# Reading an antibody interface with a DUF1488 protein

The target, a DUF1488 domain-containing protein from Curvibacter (possibly a single domain of it): MTADFSFEDGGYLIEVYASEVQPGQWKVRSVFQRLSDLDDEHDTAAVIRHESDVIFESMPHAMLAGREQAKQLVRSGSVGL

The starting antibody Fv: VH: QVQLQHSGGGLEQPGGSLRISCAASGFKRKAYETSWVRQAPGKGLQWVSTIFRLEGTTHYADSVRGRFTVSRDTSKNMVYLQMNSLRVEDTALYYCVKAGSSTKFWGQGTLVTVSS VL: DIQMTQSPATLSVSPGETVTLSCRASQSVADFLAWYRHKAGQAPMILVSGDLKLASGAPARFSGSGYGTEFTLTITSLQSEDFAVYYCLQQLFTPRTFGQGTKVEVK

The heavy chain lies across the target's strands, meeting Asp4, Ser6, Glu8, Leu13, Glu15 and Tyr17. The light chain faces target Phe5 and a helix bearing Met59, Pro60, Met63, Leu64 and Arg67. Numbering is sequential along each chain.

Every structure and outcome here is computed, with nothing measured. Each step mutates the current lead, initially the starting design, and is judged against it.

## Light-chain CDR3 and the heavy-chain loops

Step 1. Light-chain Gln91 only grazes target Asp4. What does Gln91→Lys do?

Result: It is predicted to be harmless, and the lead stands. The lysine finds no stable partner, despite the nearby acid.

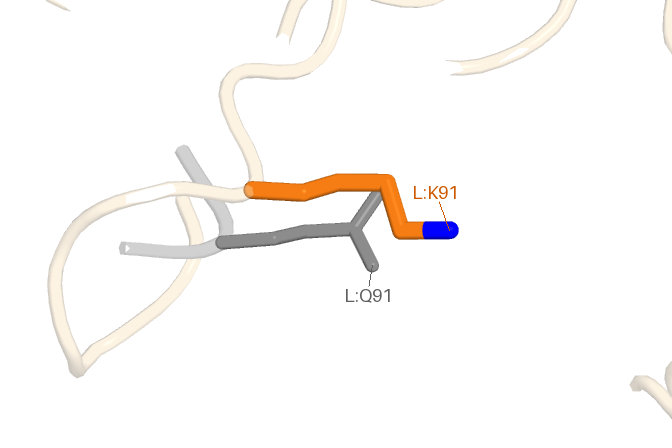
Light-chain Gln91→Lys, with no target residue near enough to draw; close-ups show old side chains gray, new ones orange and target residues blue. Throughout, dashed lines are the polar contacts of just the one model drawn; only those that persist from model to model count as bonds in the text.

Step 2. Heavy-chain Lys28 brushes target Asp39, Tyr32 rests on target Glu8 and Leu13, and Arg53 meets target Leu13, Glu15 and Leu38. How do Lys28→Thr, Tyr32→Ile and Arg53→Lys fare together?

Result: The score is about level, so none is kept. Each replacement preserves the old contacts, which may explain the tie.

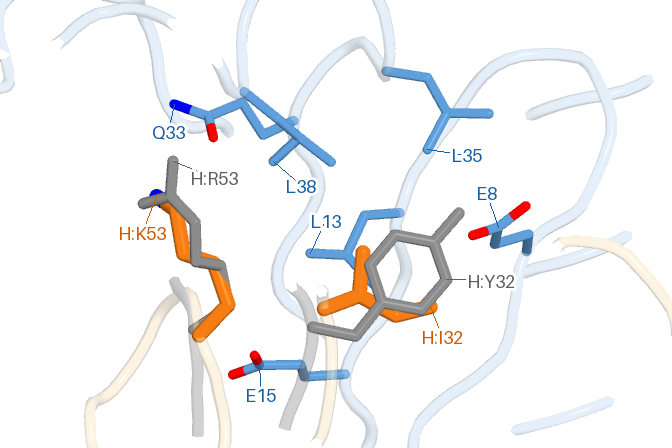
Heavy-chain Tyr32→Ile and Arg53→Lys near target Glu8, Leu13, Glu15 and Leu38.

Step 3. Light-chain Phe93, in CDR3, lies against target Met59. What follows from Phe93→Gln?

Result: The mutant is predicted to bind more tightly and becomes the current lead. Glutamine still touches Met59, and heavy-chain Phe52 gains contact with target Tyr17. A ring seems unnecessary here, though the contacts do not clearly explain the gain.

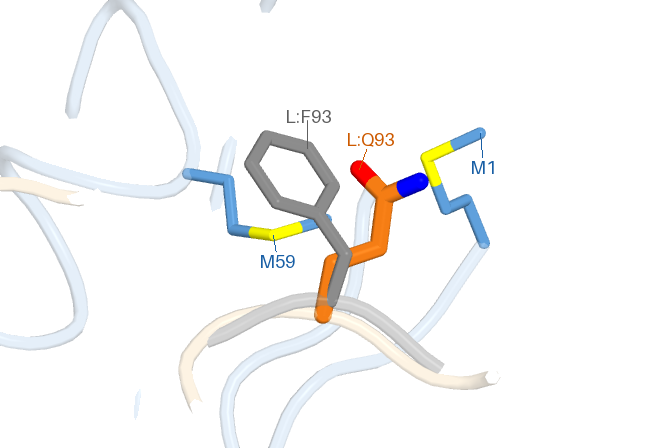
Light-chain Phe93→Gln with target Met1 and Met59.

## The helical patch and surrounding loops

Step 4. Light-chain Phe32, in CDR1, sits against target Phe5, Met63 and Leu64. How does Phe32→Leu compare?

Result: It is inferior by the score and is dropped. Leucine keeps Phe5 but loses both helix residues, suggesting that a greasy side chain also needs enough reach to span this patch.

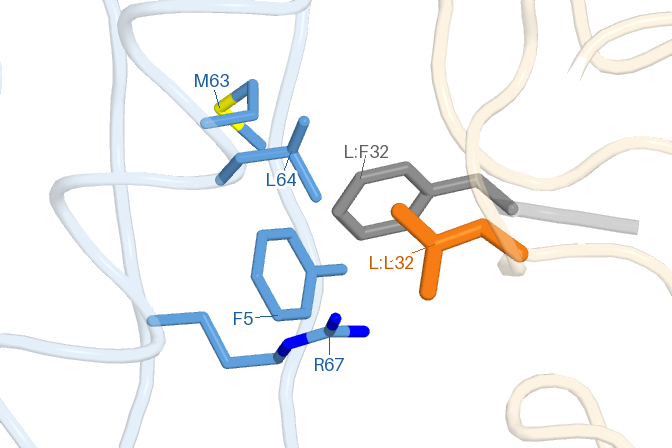
Light-chain Phe32→Leu with target Phe5, Met63, Leu64 and Arg67.

Step 5. Heavy-chain Glu33 hydrogen-bonds to target Ser6. Light-chain Phe32 covers the patch just described, and light-chain Leu92 contacts target Met59, Pro60 and Met63. What happens with Glu33→Asp, Phe32→Arg and Leu92→Val?

Result: The combination is predicted to be very harmful and is discarded. The shorter aspartate loses the hydrogen bond, and valine retains only Met59. Arginine keeps only Phe5 and brings positive charge close to target Arg67. Any of these could contribute.

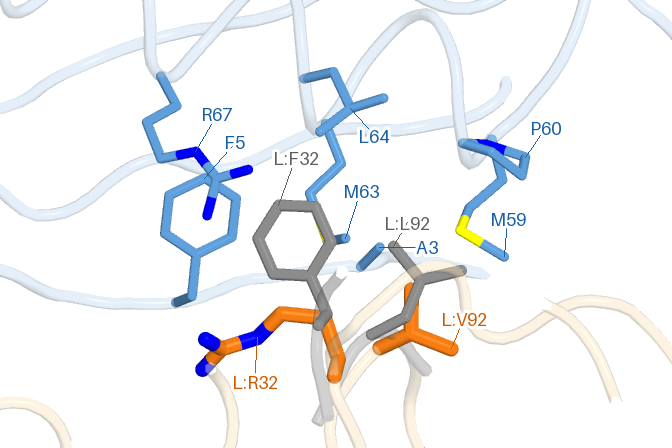
Light-chain Leu92→Val and Phe32→Arg with target Phe5, Met59, Pro60, Met63, Leu64 and Arg67.

Step 6. Heavy-chain Gly100, in CDR3, skims target Glu8. What is the effect of Gly100→Gln?

Result: Predicted binding hardly moves, and the lead is unchanged. Glutamine makes no lasting target contact, although neighbouring Ser101 gains a backbone hydrogen bond to Glu8.

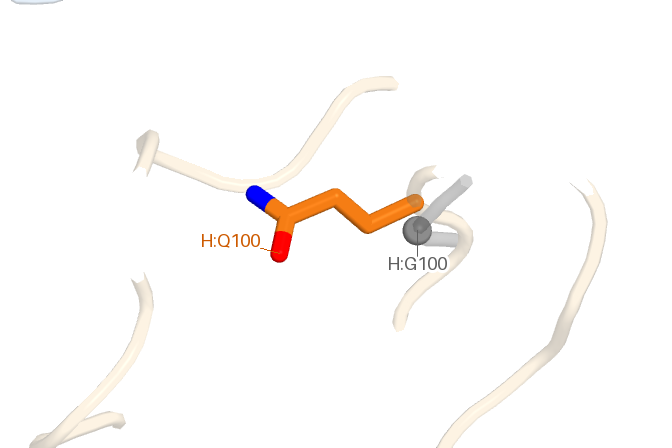
Heavy-chain Gly100→Gln, with no target residue near enough to draw.

Step 7. Light-chain Phe32 still spans target Phe5, Met63 and Leu64. What about Phe32→Tyr?

Result: This mutation is predicted to be harmless but is not adopted. Tyrosine keeps those contacts and hydrogen-bonds to the Met63 backbone. The ring probably does the useful work, with the hydroxyl adding little.

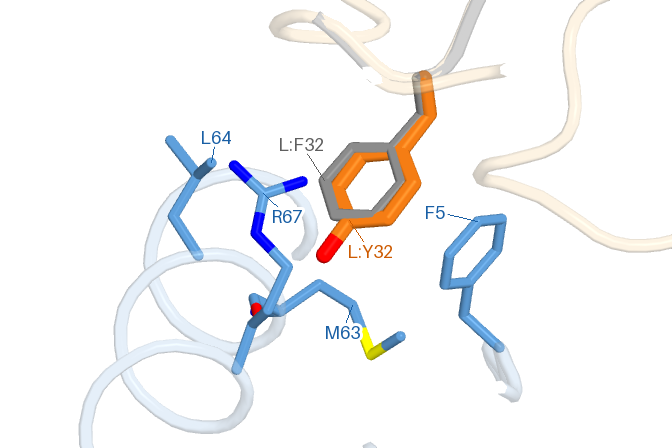
Light-chain Phe32→Tyr with target Phe5, Met63, Leu64 and Arg67.

Step 8. Light-chain Gln91 has only its faint contact with target Asp4. How does Gln91→Val perform?

Result: It ties with the current lead, which stays. Valine reaches target Phe5, while heavy-chain Phe52 loses target Tyr17. With lysine also tolerated, position 91 appears undemanding.

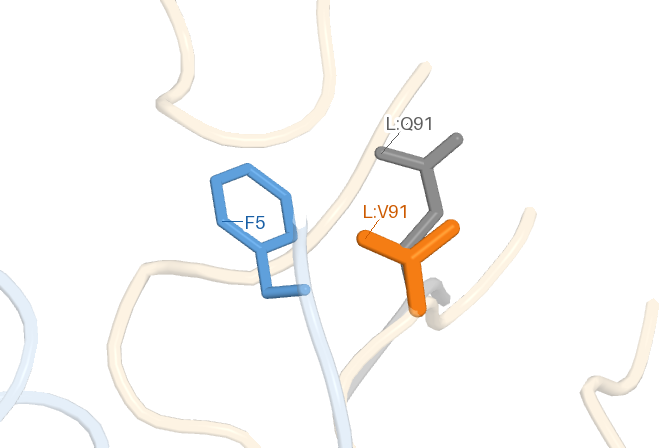
Light-chain Gln91→Val with target Phe5.

Step 9. Light-chain Ser28, in CDR1, just reaches target Pro60. What does Ser28→Gly change?

Result: The prediction is essentially the same, and serine stays. Glycine is equally marginal against Pro60, so this side chain probably contributes little.

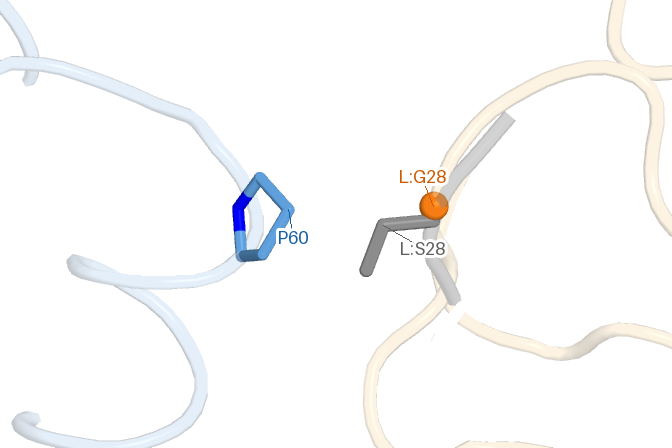
Light-chain Ser28→Gly with target Pro60.

## The target's strands

Step 10. Heavy-chain Tyr32, in CDR1, leans on target Glu8 and Leu13. What comes of Tyr32→Arg?

Result: It is predicted to be helpful and gives a new lead. Arginine hydrogen-bonds to both the backbone and side chain of target Ser6, and lies along Ser6, Phe7 and Leu13. Its length and hydrogen-bond donors likely suit this strand, offering what neither tyrosine nor isoleucine did.

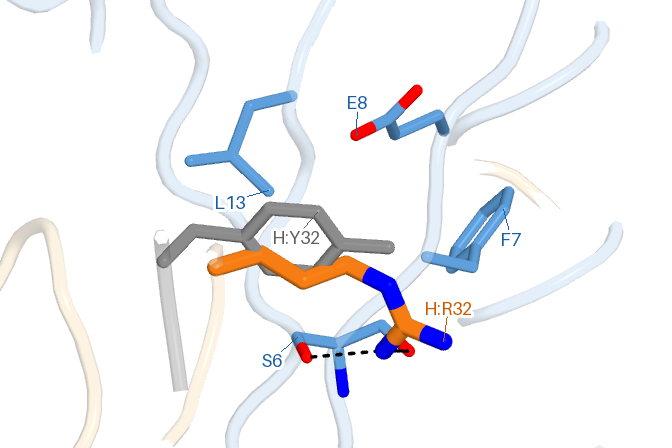
Heavy-chain Tyr32→Arg with target Ser6, Phe7, Glu8 and Leu13.

Step 11. Heavy-chain Arg53, in CDR2, touches target Leu13 and Leu38, makes a backbone hydrogen bond to Glu15 and now pairs with Asp43. How does Arg53→Leu fare?

Result: The score barely shifts, and arginine is retained. Leucine gives up the salt bridge but keeps the rest, so the charge looks dispensable.

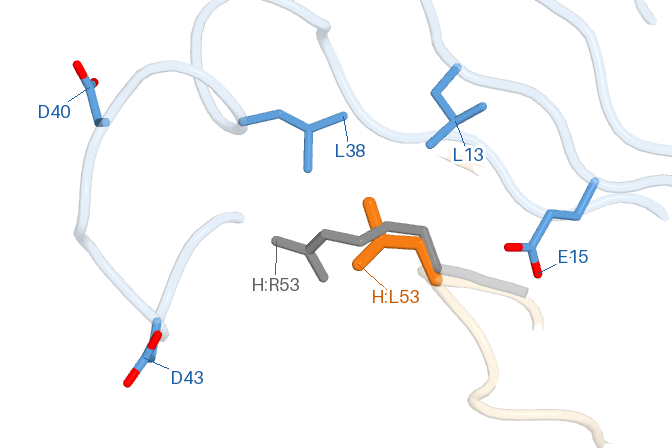
Heavy-chain Arg53→Leu with target Leu13, Glu15, Leu38, Asp40 and Asp43.

Step 12. Heavy-chain Leu54 nestles among target Leu13, Glu15, Val31, Phe32 and Gln33, with a backbone hydrogen bond to Glu15. Light-chain Ala30 touches target Leu64, and light-chain Asp31 pairs with target Arg67. What do Leu54→Tyr, Ala30→His and Asp31→Gly do together?

Result: This design is predicted to bind far more weakly and is set aside. It cannot be placed reliably on the target, so its contacts are unknown. Tyrosine or histidine might crowd the interface, but no single mutation can be blamed.

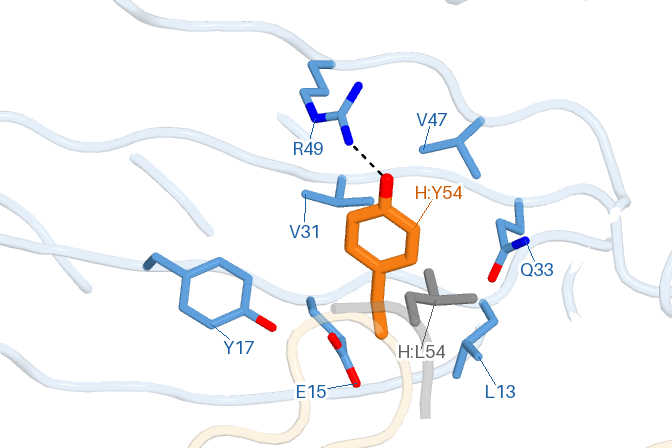
Heavy-chain Leu54→Tyr with target Leu13, Glu15, Tyr17, Val31 and Gln33.

Step 13. Heavy-chain Glu55 forms salt bridges with target Arg29 and Arg49, rests on Tyr17 and Val31, and makes a backbone hydrogen bond to Glu15. What does Glu55→Val bring?

Result: It is predicted to be harmless, leaving the lead in place. The salt bridges vanish while the packing and backbone bond survive. Charge pairs exposed to water often contribute little, which may apply here.

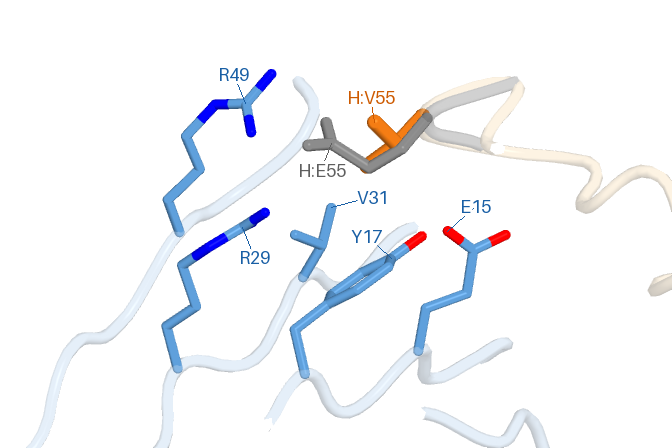
Heavy-chain Glu55→Val with target Glu15, Tyr17, Arg29, Val31 and Arg49.

Step 14. In the heavy chain, Phe52 covers target Asp4, Phe5, Glu15 and Tyr17, Gly100 grazes target Glu8, and Ser101 hydrogen-bonds to that glutamate. How do Phe52→Leu, Gly100→Gln and Ser101→Gly compare with the current lead?

Result: The set is superior by the score and is carried forward. Leucine keeps Asp4 and Glu15, glutamine remains peripheral, and Gly101 bonds to Glu8 through its backbone. Light-chain framework Tyr67 also reaches target Leu64, perhaps reflecting a better overall fit. Gly100→Gln alone was neutral in an earlier lead, but the credit here cannot be divided.

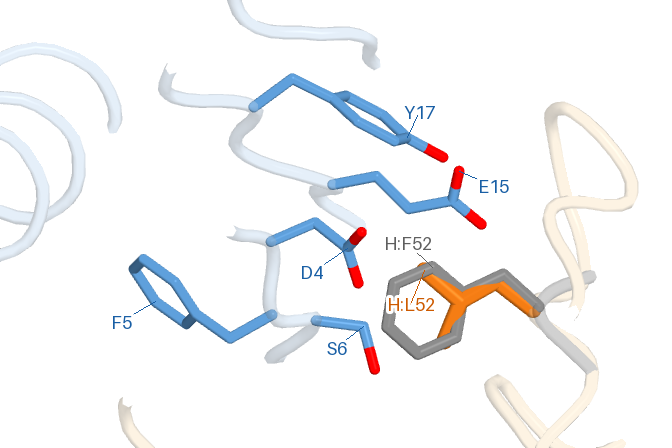
Heavy-chain Phe52→Leu with target Asp4, Phe5, Ser6, Glu15 and Tyr17.

## Around target Arg67

Step 15. Light-chain Phe32 contacts target Phe5, Met63 and Leu64, close to Arg67. What is the outcome of Phe32→Glu?

Result: The mutation is predicted to be harmful and is not kept. Glutamate holds Phe5 and forms a salt bridge with Arg67, but loses Met63 and Leu64. Light-chain Leu92 also changes partners, and Tyr67 leaves the helix. The charge pair apparently cannot replace the ring's coverage.

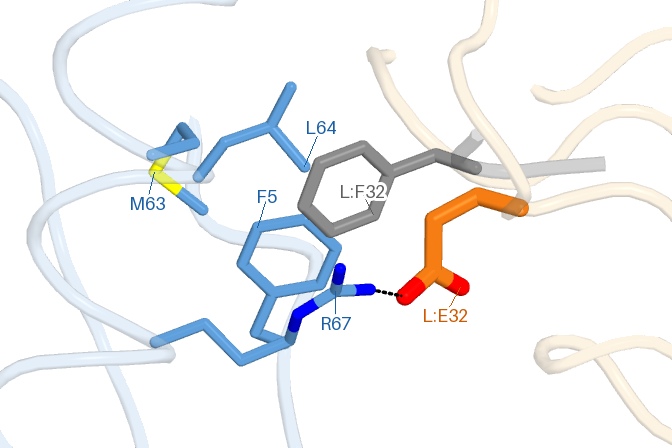
Light-chain Phe32→Glu with target Phe5, Met63, Leu64 and Arg67.

Step 16. Light-chain Asp51, in CDR2, lightly touches target Arg67. What does Asp51→Phe do?

Result: Predicted binding is about equal, so the lead holds. The ring settles against target Phe5, Phe7 and Arg67, and it is unclear why these added contacts bring no gain.

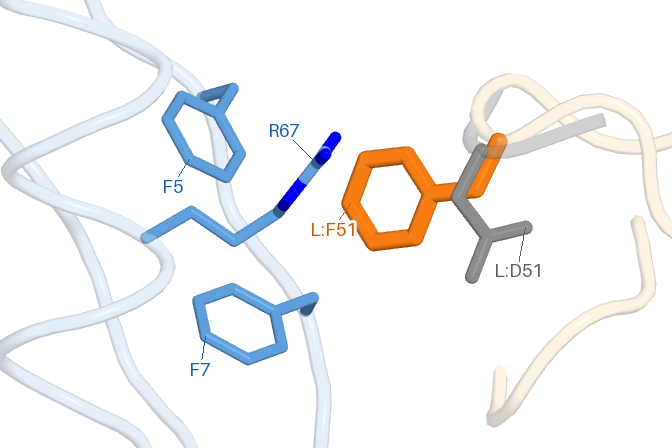
Light-chain Asp51→Phe with target Phe5, Phe7 and Arg67.

Step 17. Light-chain Asp31 makes a salt bridge with target Arg67. How does Asp31→Thr turn out?

Result: It is level by the score, and aspartate remains. Threonine hydrogen-bonds to Arg67, which light-chain Phe32 now touches too. A neutral polar partner seems sufficient.

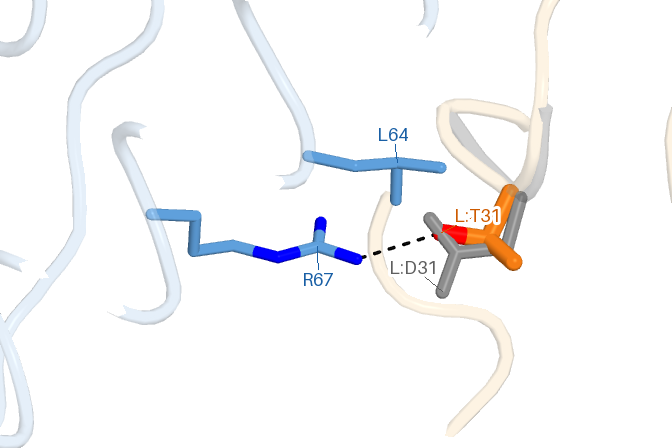
Light-chain Asp31→Thr with target Leu64 and Arg67.

## The whole interface

The best design comes from step 14: VH: QVQLQHSGGGLEQPGGSLRISCAASGFKRKARETSWVRQAPGKGLQWVSTILRLEGTTHYADSVRGRFTVSRDTSKNMVYLQMNSLRVEDTALYYCVKAQGSTKFWGQGTLVTVSS VL: DIQMTQSPATLSVSPGETVTLSCRASQSVADFLAWYRHKAGQAPMILVSGDLKLASGAPARFSGSGYGTEFTLTITSLQSEDFAVYYCLQQLQTPRTFGQGTKVEVK

It carries heavy-chain Tyr32→Arg, Phe52→Leu, Gly100→Gln and Ser101→Gly, plus light-chain Phe93→Gln. It is far superior to the start by the score, and its interface is predicted with confidence.

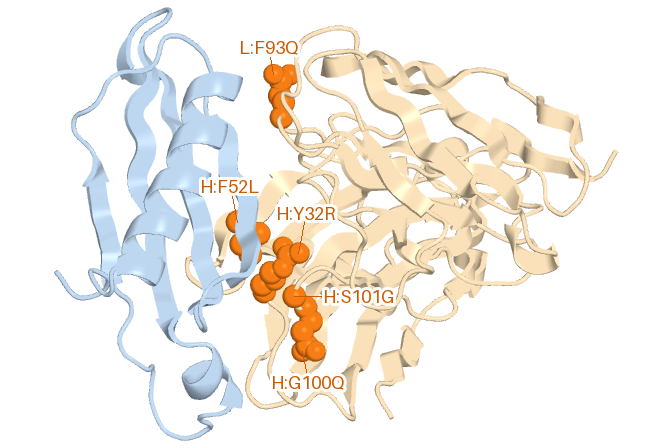
The final complex, with the target pale blue, the binder pale orange and side chains that differ from the start as orange spheres.

On the strands, the predictions favor arginine at heavy-chain 32, bonding to target Ser6, and a heavy-chain CDR2 whose residues 53 to 55 make backbone bonds to target Glu15 amid nonpolar packing. Leu52, Gln100 and Gly101 in the heavy chain are favored as a set. On the helix, they favor an aromatic ring at light-chain 32, spanning target Phe5, Met63 and Leu64, and glutamine over phenylalanine at light-chain 93.

Heavy-chain Glu33 and Leu54 and light-chain Ala30 and Leu92 are prudent to keep, although they were changed only in combinations. The salt bridges at heavy-chain 53 and 55 and light-chain 31 each appear optional. The clearest change to avoid is trading the ring at light-chain 32 for a smaller or charged side chain.